# Nanobody changes at the surface of ubiquitin-related modifier 1

The target is the ubiquitin-related modifier 1 homolog from Cucujiformia.

Target sequence, possibly one domain of the protein: MKVNCEYGGGCDLLFGTKQETYELPSSSTAWTVGELLLWLAEKHLKTTQENFLQGDSVRPGILVMINEMDWELLDTTNYVLKENDTVIFFSTLHGG

Starting nanobody, numbered sequentially rather than by an antibody scheme: EVQLVESGGGTVQPGGSLRLSCEVSGTIRRILLDGWDRQAPGKQRELVATIDSRGGTNYADSVKGRFAISRDKDKNTVYLEMNNLKPEDTAVYYCDVLYRSAETNDVGMSWGQGTQVTVSS

Here is the predicted structure of the unmutated complex.
């Protein structure tokens, strides 16, 4: 399954790119955004996981948009990914 | 580039109302998220309200039921209607925009200079 990830506001430094299309490993179950977060942190993060994750979710101050909609309105980590979904991770550290 | 101009701040008595406006301009392909945050003296900046590209809204618990975010797509203007204001709402209010750039097609974020809201008896 292909998903598109975009990074900004400092998240691009955490992953070393502004955009990447990933082929997610085959699974017997559907992929959720929560599973995507863990997979990204394990496989693609260029820094310590605390810069991206807090618990089972993103670090506070990171915005998550799924297909240009606020994930807070889409069941957050429990959202079930679809082929070619676009997920944006943007750090919103205001003040600079 | 992208510019945000806030207006509508001022001083009001407790229980009063204000309407903040934020005009967004520049080289924007799409606005993904409009928002307001605030910073009181000696405190951390906190999220107040957001509205996404489909009109979905999200609010901080401290302002639910009192504040309403809205957008006029024709004017690229975001509003924050603040009702039943309390002294603890005193802060500098910043509008911000998460956007897809018309120049680079990258996702970017911009915020304004802020507008002061003071609630005092």
């Amino acid at each position: 399954m292909k998903v598109n990830c975009e990074y900004g506001g400092g998240c691009d430094l955490l992953f070393g790119t502004k955009q990447e299309t990933y082929e997610l490993p085959s699974s017997s179950t559907a992929w959720t955004v929560g599973e995507l977060l863990l997979w990204l942190a394990e496989k693609h993060l260029k820094t310590t996981q605390e810069n991206f994750l807090q618990g089972d979710s993103v670090r506070p101050g990171i915005l998550v948009m799924i297909n240009e909609m606020d994930w807070e309105l889409l069941d957050t980590t429990n959202y079930v990914l679809k082929e070619n979904d676009t997920v944006i991770f943007f750090s919103t550290l205001h003040g600079g | 580039e992208v510019q945000l101009v806030e207006s509508g701040g001022g001083t009001v008595q407790p229980g009063g109302s204000l309407r903040l406006s934020c005009e967004v301009s520049g080289t924007i392909r799409r606005i993904l998220l409009d928002g307001w945050d605030r910073q009181a003296p000696g405190k951390q900046r906190e999220l107040v309200a957001t509205i996404d590209s489909r009109g979905g809204t999200n609010y901080a618990d401290s302002v639910k039921g009192r504040f309403a975010i809205s957008r006029d797509k024709d004017k690229n203007t975001v509003y924050l209607e603040m009702n039943n204001l309390k002294p603890e709402d005193t802060a500098v209010y910043y509008c911000d925009v998460l956007y897809r750039s018309a120049e680079t097609n990258d996702v970017g974020m911009s915020w304004g200079q802020g507008t002061q809201v003071t609630v005092s008896s």

Every structure and binding outcome here is computed, and none has been measured.

## The binder's loops and target residues 63 to 73

What does Tyr99Phe, in the binder's CDR3, do to the starting design?

Prediction: Affinity is expected to stay about the same. Neither ring keeps a lasting contact with the target, so the lost hydroxyl has no evident partner there. Binder Thr50 gains a hydrogen bond to target Asp70, without a clear benefit. The starting design remains the incumbent, the best so far and the one on which the next mutant is built.

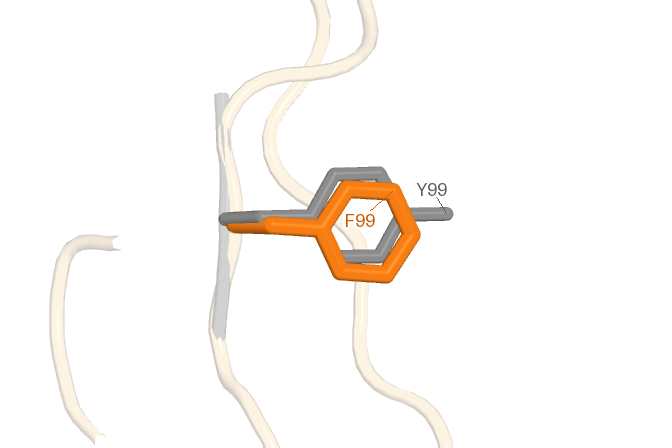
Tyr99Phe has no target residue near enough to draw; close-ups show old side chains in gray, new ones in orange and target residues in blue. Here and below, any dashes link polar atoms that lie close in one sampled model; the discussion ignores those that don't recur across predictions.

How does Ser53Arg/Thr57Tyr/Asp96Asn, with two changes in CDR2 and one in CDR3, compare?

Prediction: The predicted effect is neutral, and the incumbent stays. Ser53 hydrogen-bonds to the backbone of target Glu68, whereas Arg53 lies against that residue and forms a salt bridge with it. Position 57 only grazes target Leu73 as either Thr or Tyr, and position 96 makes no sustained contact. Trading one polar interaction for another may be an even exchange, though the three changes could also offset each other.

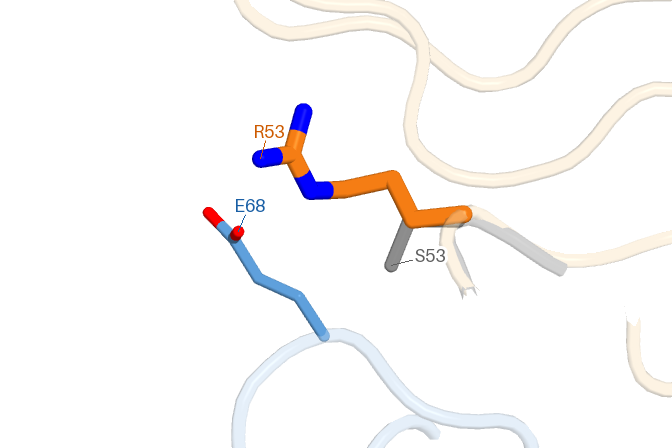
Ser53Arg is shown with target Glu68.

What follows from Arg54Met/Gly56Gln in CDR2 together with Gly108Leu in CDR3?

Prediction: Predicted affinity falls sharply, and the mutant is dropped. Met54 rests on target Met69 as Arg54 does, Gln56 turns a glancing contact with target Leu73 into a fuller one, and position 108 still only brushes target Phe90. These contacts do not explain the fall. Glycine permits backbone shapes that other residues resist, so replacing one might strain a loop, but no single change can be blamed.

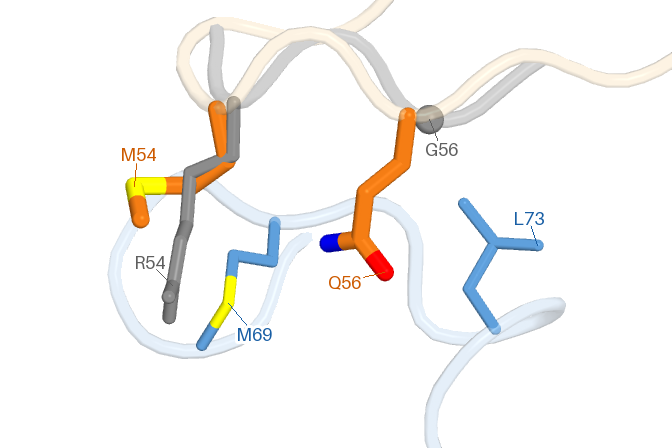
Arg54Met and Gly56Gln appear with target Met69 and Leu73.

What is the effect of Leu33Ala in CDR1?

Prediction: This change is strongly disfavored by the calculation. Leu33 sits against Leu63 and Met65, hydrophobic residues on a target strand, while the alanine mutant cannot be placed on the target with confidence. A methyl group is probably too short to cover this patch. The incumbent keeps its leucine.

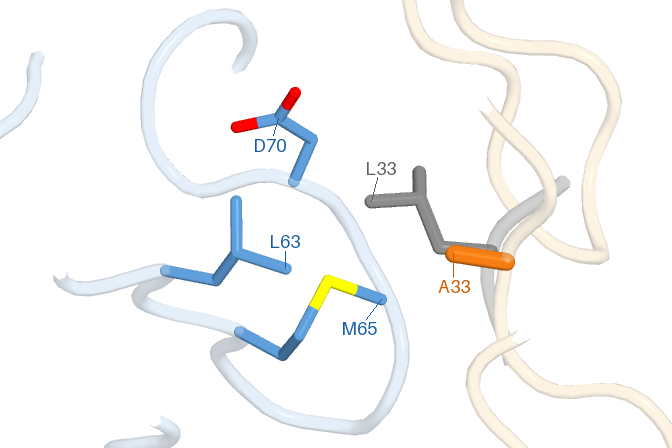
Leu33Ala is drawn beside target Leu63, Met65 and Asp70.

How does Arg54Ser, in CDR2, fare?

Prediction: Predicted affinity holds roughly level, so Arg54 stays. Serine maintains the contact with target Met69 despite being short and uncharged. At this stage the position seems to need neither length nor charge, which suggests that losing the arginine is not by itself what hurts Arg54Met/Gly56Gln/Gly108Leu.

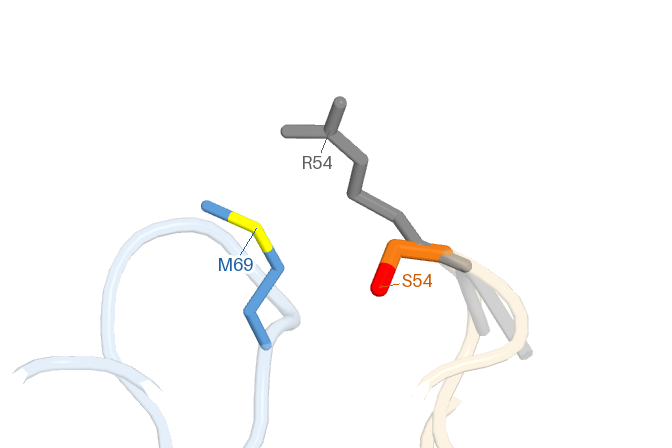
Arg54Ser is pictured with target Met69.

## CDR1 and the charged residues of the target's loops

What happens with Asp34Ala in CDR1?

Prediction: Predicted affinity is higher, and this mutant becomes the incumbent. Neither Asp34 nor Ala34 contacts the target consistently, though binder Trp111 now meets target His94. The benefit is presumably indirect. Removing a carboxylate next to Leu33 may help the loop settle, or may ease repulsion from a target face that carries Glu68 and Asp70.

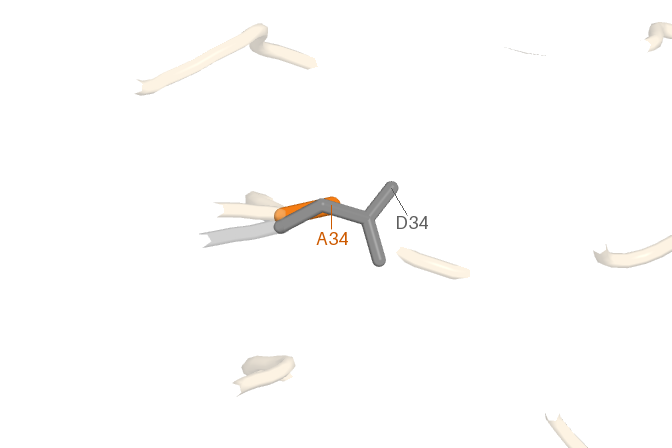
Asp34Ala is shown alone, with no target residue close enough to include.

With Ala34 in place, what does Leu33Ile do?

Prediction: The change is expected to reduce affinity greatly, and it is not kept. Leu33 in this incumbent lies against target Met65, whereas Ile33 only skims target Leu63 and Asp70. Binder Asp52 also loses contact with target Met69, and binder Trp111 with target His94. Isoleucine is as large and hydrophobic as leucine but branches nearer the backbone. Together with the alanine result, this implies that the site needs leucine's reach and shape.

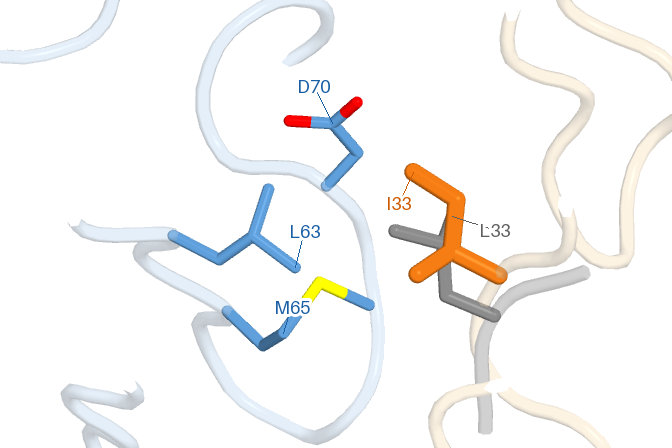
Leu33Ile appears with target Leu63, Met65 and Asp70.

How does the calculation treat Asp106Glu in CDR3?

Prediction: Predicted affinity is lower, so Asp106 is retained. Both acids form a salt bridge with target Lys18, and glutamate also lies along the lysine. The contacts alone therefore do not account for the decline. The longer side chain may cost more to immobilize, or may hold the loop at a less suitable distance.

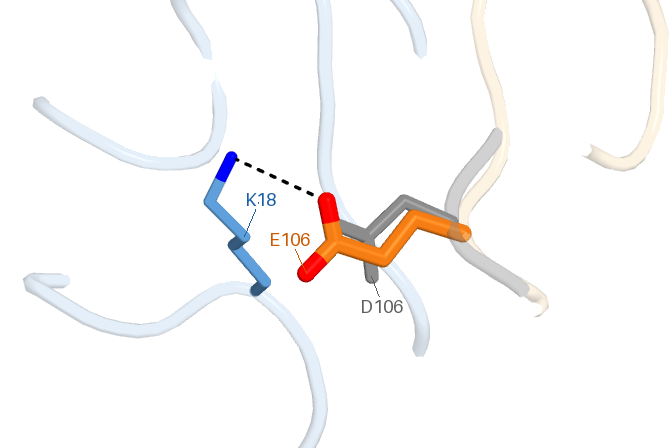
Asp106Glu is drawn with target Lys18.

What comes of Asn58Arg in CDR2?

Prediction: The predicted effect is positive, and Arg58 joins Ala34 in the incumbent. Asn58 makes only marginal contact with target Asp70 and Glu72. Arginine forms a salt bridge with Asp70 and lies against Glu72 and Leu73 in the adjoining target helix. Its charged tip and long aliphatic stem probably suit a site where acidic and hydrophobic residues sit side by side.

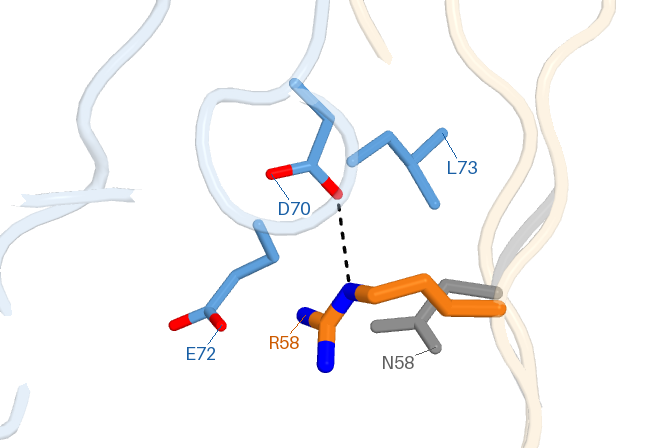
Asn58Arg is shown with target Asp70, Glu72 and Leu73.

## CDR3, its partner loops and the surface around target Phe90

What is expected of Leu98Trp in CDR3?

Prediction: Predicted affinity drops steeply, and Leu98 stays. Leucine contacts target Met65 and Phe90, while tryptophan leaves Met65 and spreads over Leu63, Phe90 and Thr92. Binder Arg45 gains a contact with target His94, but binder Leu33 and Asp52 both lose target Asp70, and binder Met109 loses target Leu63. The large ring appears to win its own contacts by displacing its neighbors.

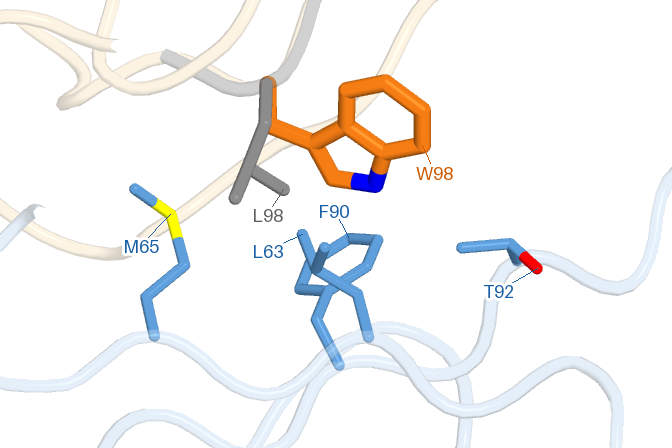
Leu98Trp is pictured among target Leu63, Met65, Phe90 and Thr92.

How does Arg30Ser/Ser53Ala/Val107Pro, one change in each CDR, turn out?

Prediction: The combination is expected to enhance affinity, and all three changes enter the incumbent. Ser30 gives up Arg30's salt bridge with target Glu68, and binder Arg100 loses its bridge to the same residue. Ala53 sits against Glu68 with a backbone-to-backbone hydrogen bond, which needs no serine hydroxyl. Pro107 covers target Ile88 and Phe90 as valine does, and may stiffen CDR3. No one change can take the credit, but these bridges to Glu68 seem dispensable in this setting.

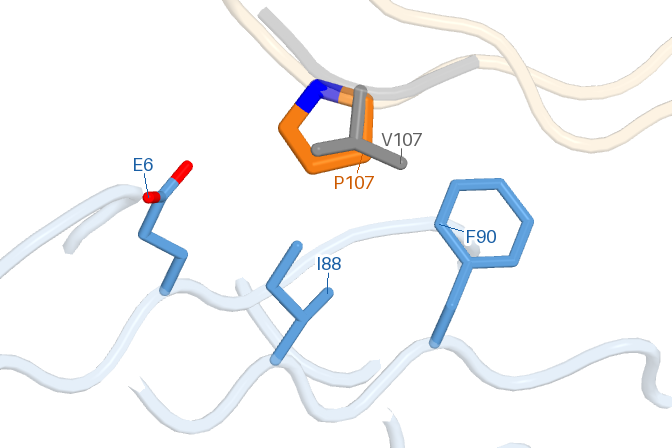
Val107Pro appears with target Glu6, Ile88 and Phe90.

What does Asp106Ser do in this version of CDR3?

Prediction: Predicted affinity falls, and the incumbent is unchanged. Uncharged Ser106 only just reaches target Lys18, and the salt bridge is gone. Since glutamate keeps the bridge and is also disfavored, the position seems to need both a negative charge and aspartate's short length.

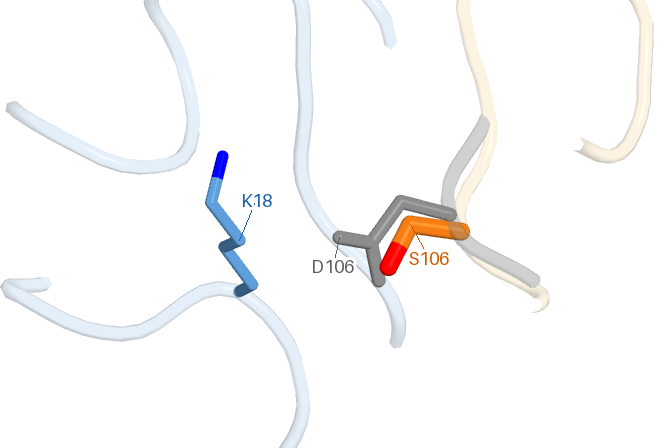
Asp106Ser is drawn beside target Lys18.

What is the outcome of Gly56Thr/Arg58Glu in CDR2 combined with Leu98Ile in CDR3?

Prediction: The predicted effect is strongly negative, and the mutant is set aside. Its position on the target is too uncertain to assign new contacts. In the incumbent, Gly56 grazes target Leu73, Arg58 pairs with target Asp70, and Leu98 rests on target Phe90. A glutamate facing Asp70 and Glu72 would plausibly be repelled, but the β-branched residues at 56 and 98 could also fit poorly, and their effects cannot be separated.

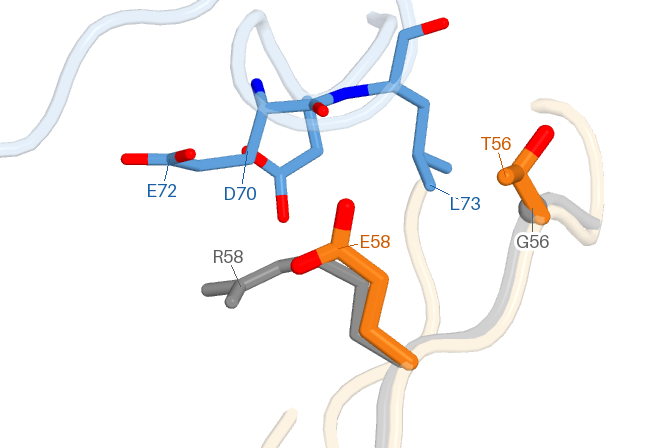
Arg58Glu and Gly56Thr are overlaid on the incumbent's pose, with target Asp70, Glu72 and Leu73.

How does Gly108Arg, in CDR3, compare with the incumbent?

Prediction: Little change in affinity is predicted, and Gly108 remains. Arginine has no more than glycine's fleeting contact with target Phe90, although binder Leu32 picks up target Ile88. Tolerance of such a large, charged residue suggests that the side chain points mostly into solvent.

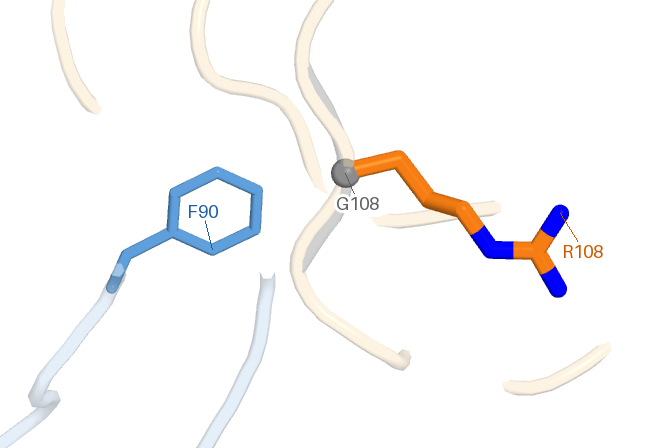
Gly108Arg is shown with target Phe90.

## Target residues 65 to 70 and the CDR3 side of the interface

What results from Leu32Arg/Leu33Gln in CDR1 together with Asp52Leu in CDR2?

Prediction: The calculation heavily disfavors this mutant, and none of its changes is carried forward. No reliable bound arrangement emerges. In the incumbent, Leu32 touches target Glu68, Leu33 touches target Met65 and Asp70, and Asp52 lies against target Met69 and Asp70 while hydrogen-bonding to the Asp70 backbone. Leucine's side chain cannot make that bond, and glutamine brings a polar group to the Met65 patch. Either could be costly, and the part played by Arg32 is unknown.

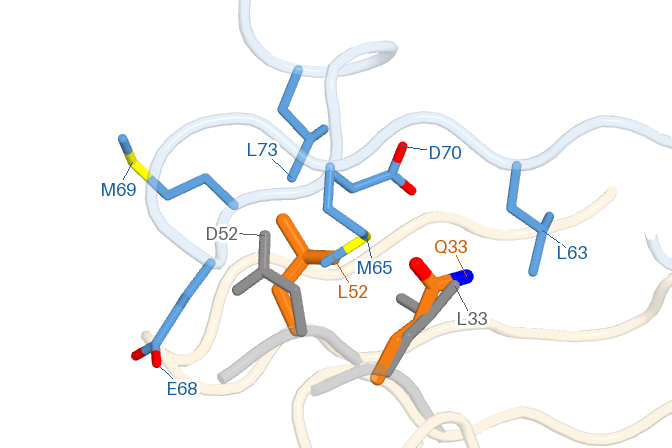
Asp52Leu and Leu33Gln are superimposed on the incumbent's pose, near target Leu63, Met65, Glu68, Met69, Asp70 and Leu73.

What does Asp52Arg do on its own?

Prediction: Predicted affinity is far lower, so Asp52 stays. The mutant has no dependable placement on the target. A positive charge might seem suited to the acidic target loop, but Asp52 hydrogen-bonds to the backbone of Asp70 and fits close against Met69. The site probably calls for a compact hydrogen-bond acceptor, a role that neither arginine nor leucine can fill.

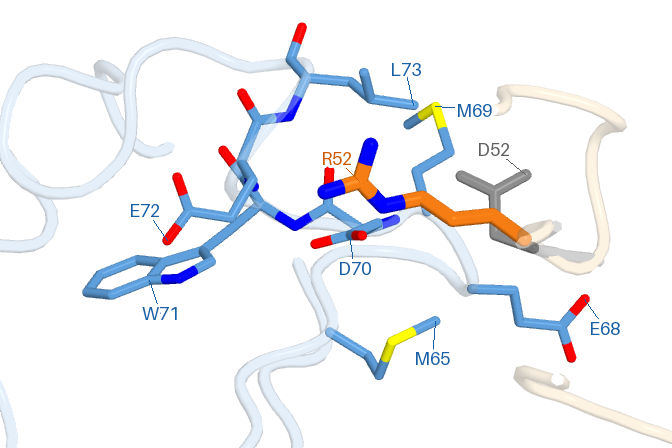
Asp52Arg is laid onto the incumbent's pose, with target Met65 and the stretch from Glu68 to Leu73.

How does Glu103Ala, in CDR3, fare?

Prediction: The calculation finds no clear difference, and the incumbent stands. Neither side chain stays in touch with the target. Compared with Asp34Ala, this suggests that the effect of removing a non-contacting acid depends on where it sits, and is not simply a matter of net charge.

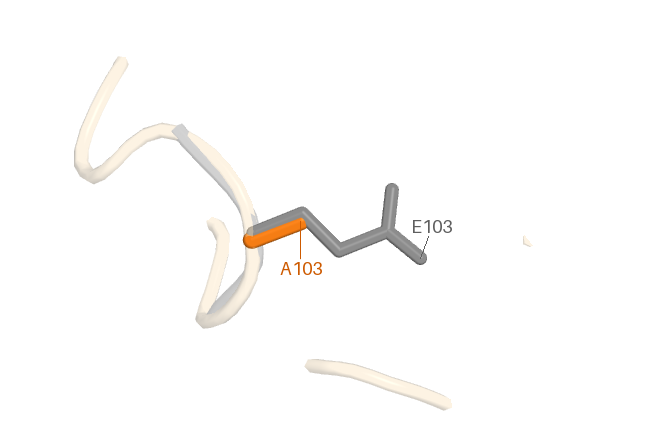
Glu103Ala is pictured without target residues, as none lies close enough.

What is the effect of Leu98Arg in CDR3?

Prediction: A large reduction in affinity is expected, and the change is discarded. Arg98 keeps leucine's contact with target Phe90 and adds target Leu63, but binder Met109 loses both. Elsewhere, binder Leu32 gains target Phe90, binder Arg54 hydrogen-bonds to the backbone of target Asn67, and binder Asp106 adds contact with target Lys18. These gains evidently do not compensate. Like tryptophan, arginine seems to crowd Met109, and it also brings a charge onto a hydrophobic surface.

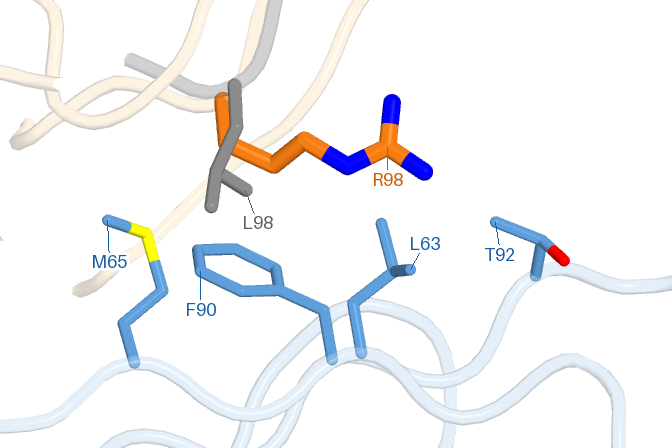
Leu98Arg appears with target Leu63, Met65, Phe90 and Thr92.

What happens with Gly108Ser in CDR3?

Prediction: Predicted affinity is essentially unchanged, and the incumbent keeps its glycine. Serine only brushes target Phe90, and binder Leu32 again gains target Ile88. With both serine and arginine tolerated, Gly56Gln becomes the likelier suspect in Arg54Met/Gly56Gln/Gly108Leu, although none of those three changes is tested alone.

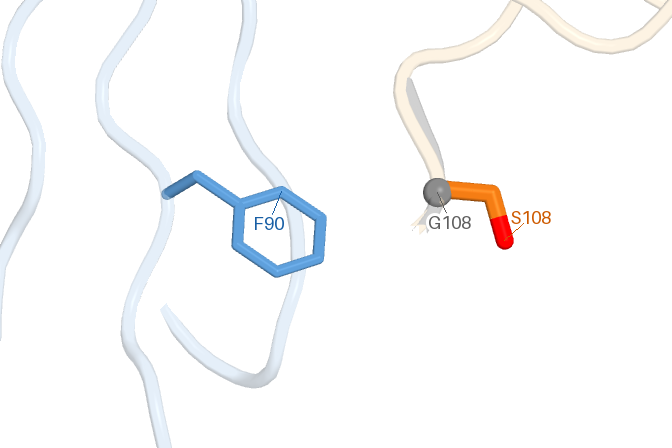
Gly108Ser is drawn with target Phe90.

## What this target asks of a binder

The best design overall is Arg30Ser/Asp34Ala/Ser53Ala/Asn58Arg/Val107Pro. Its predicted affinity is far higher than that of the starting nanobody, and its interface is modelled with confidence.

Its sequence is: EVQLVESGGGTVQPGGSLRLSCEVSGTIRSILLAGWDRQAPGKQRELVATIDARGGTRYADSVKGRFAISRDKDKNTVYLEMNNLKPEDTAVYYCDVLYRSAETNDPGMSWGQGTQVTVSS

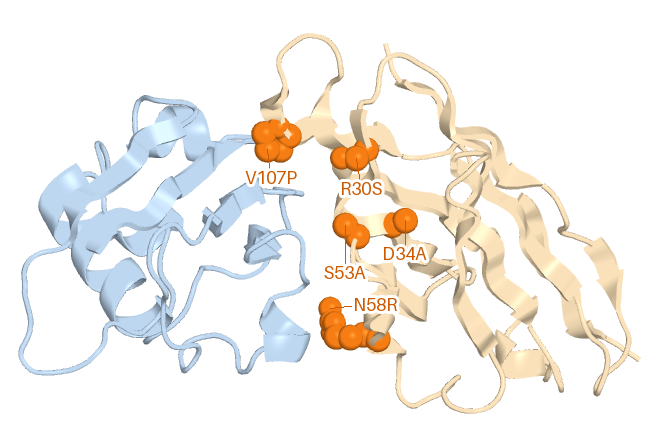
The whole final complex is shown with the target in pale blue, the binder in pale orange and the side chains that differ from the start as orange spheres.

On the target's hydrophobic strands, the predictions favor closely fitted nonpolar side chains: binder Leu33 against Met65, Leu98 against Phe90, Pro107 over Ile88 and Phe90, and Met109 over Leu63, Phe90 and Thr92. The evidence is strongest for the two leucines. Shortening or rebranching Leu33, or putting a bulky or charged residue at 98, carries a heavy predicted cost.

Along target residues 68 to 73, the predictions favor compact binder Asp52 bonded to the Asp70 backbone, and Arg58 reaching the Asp70 side chain and the helix beyond. Binder Leu32, Ala53 and Arg54 surround target Glu68, with Arg54 now supplying a salt bridge. On the CDR3 side, aspartate is preferred at 106 opposite target Lys18, while binder Arg100 pairs with target Glu6 but is never varied. Alanine is favored over aspartate at binder position 34, despite making no steady contact, and positions 99, 103 and 108 tolerate the single changes tried.

The predictions argue against arginine at 52 and against lengthening or neutralizing Asp106. Replacing Gly56 or placing an acid at 58 also looks risky, though that evidence comes only from combined changes. Above all, they favor preserving the fit of Leu33, Asp52 and Leu98, since added contacts do not make up for disturbing it.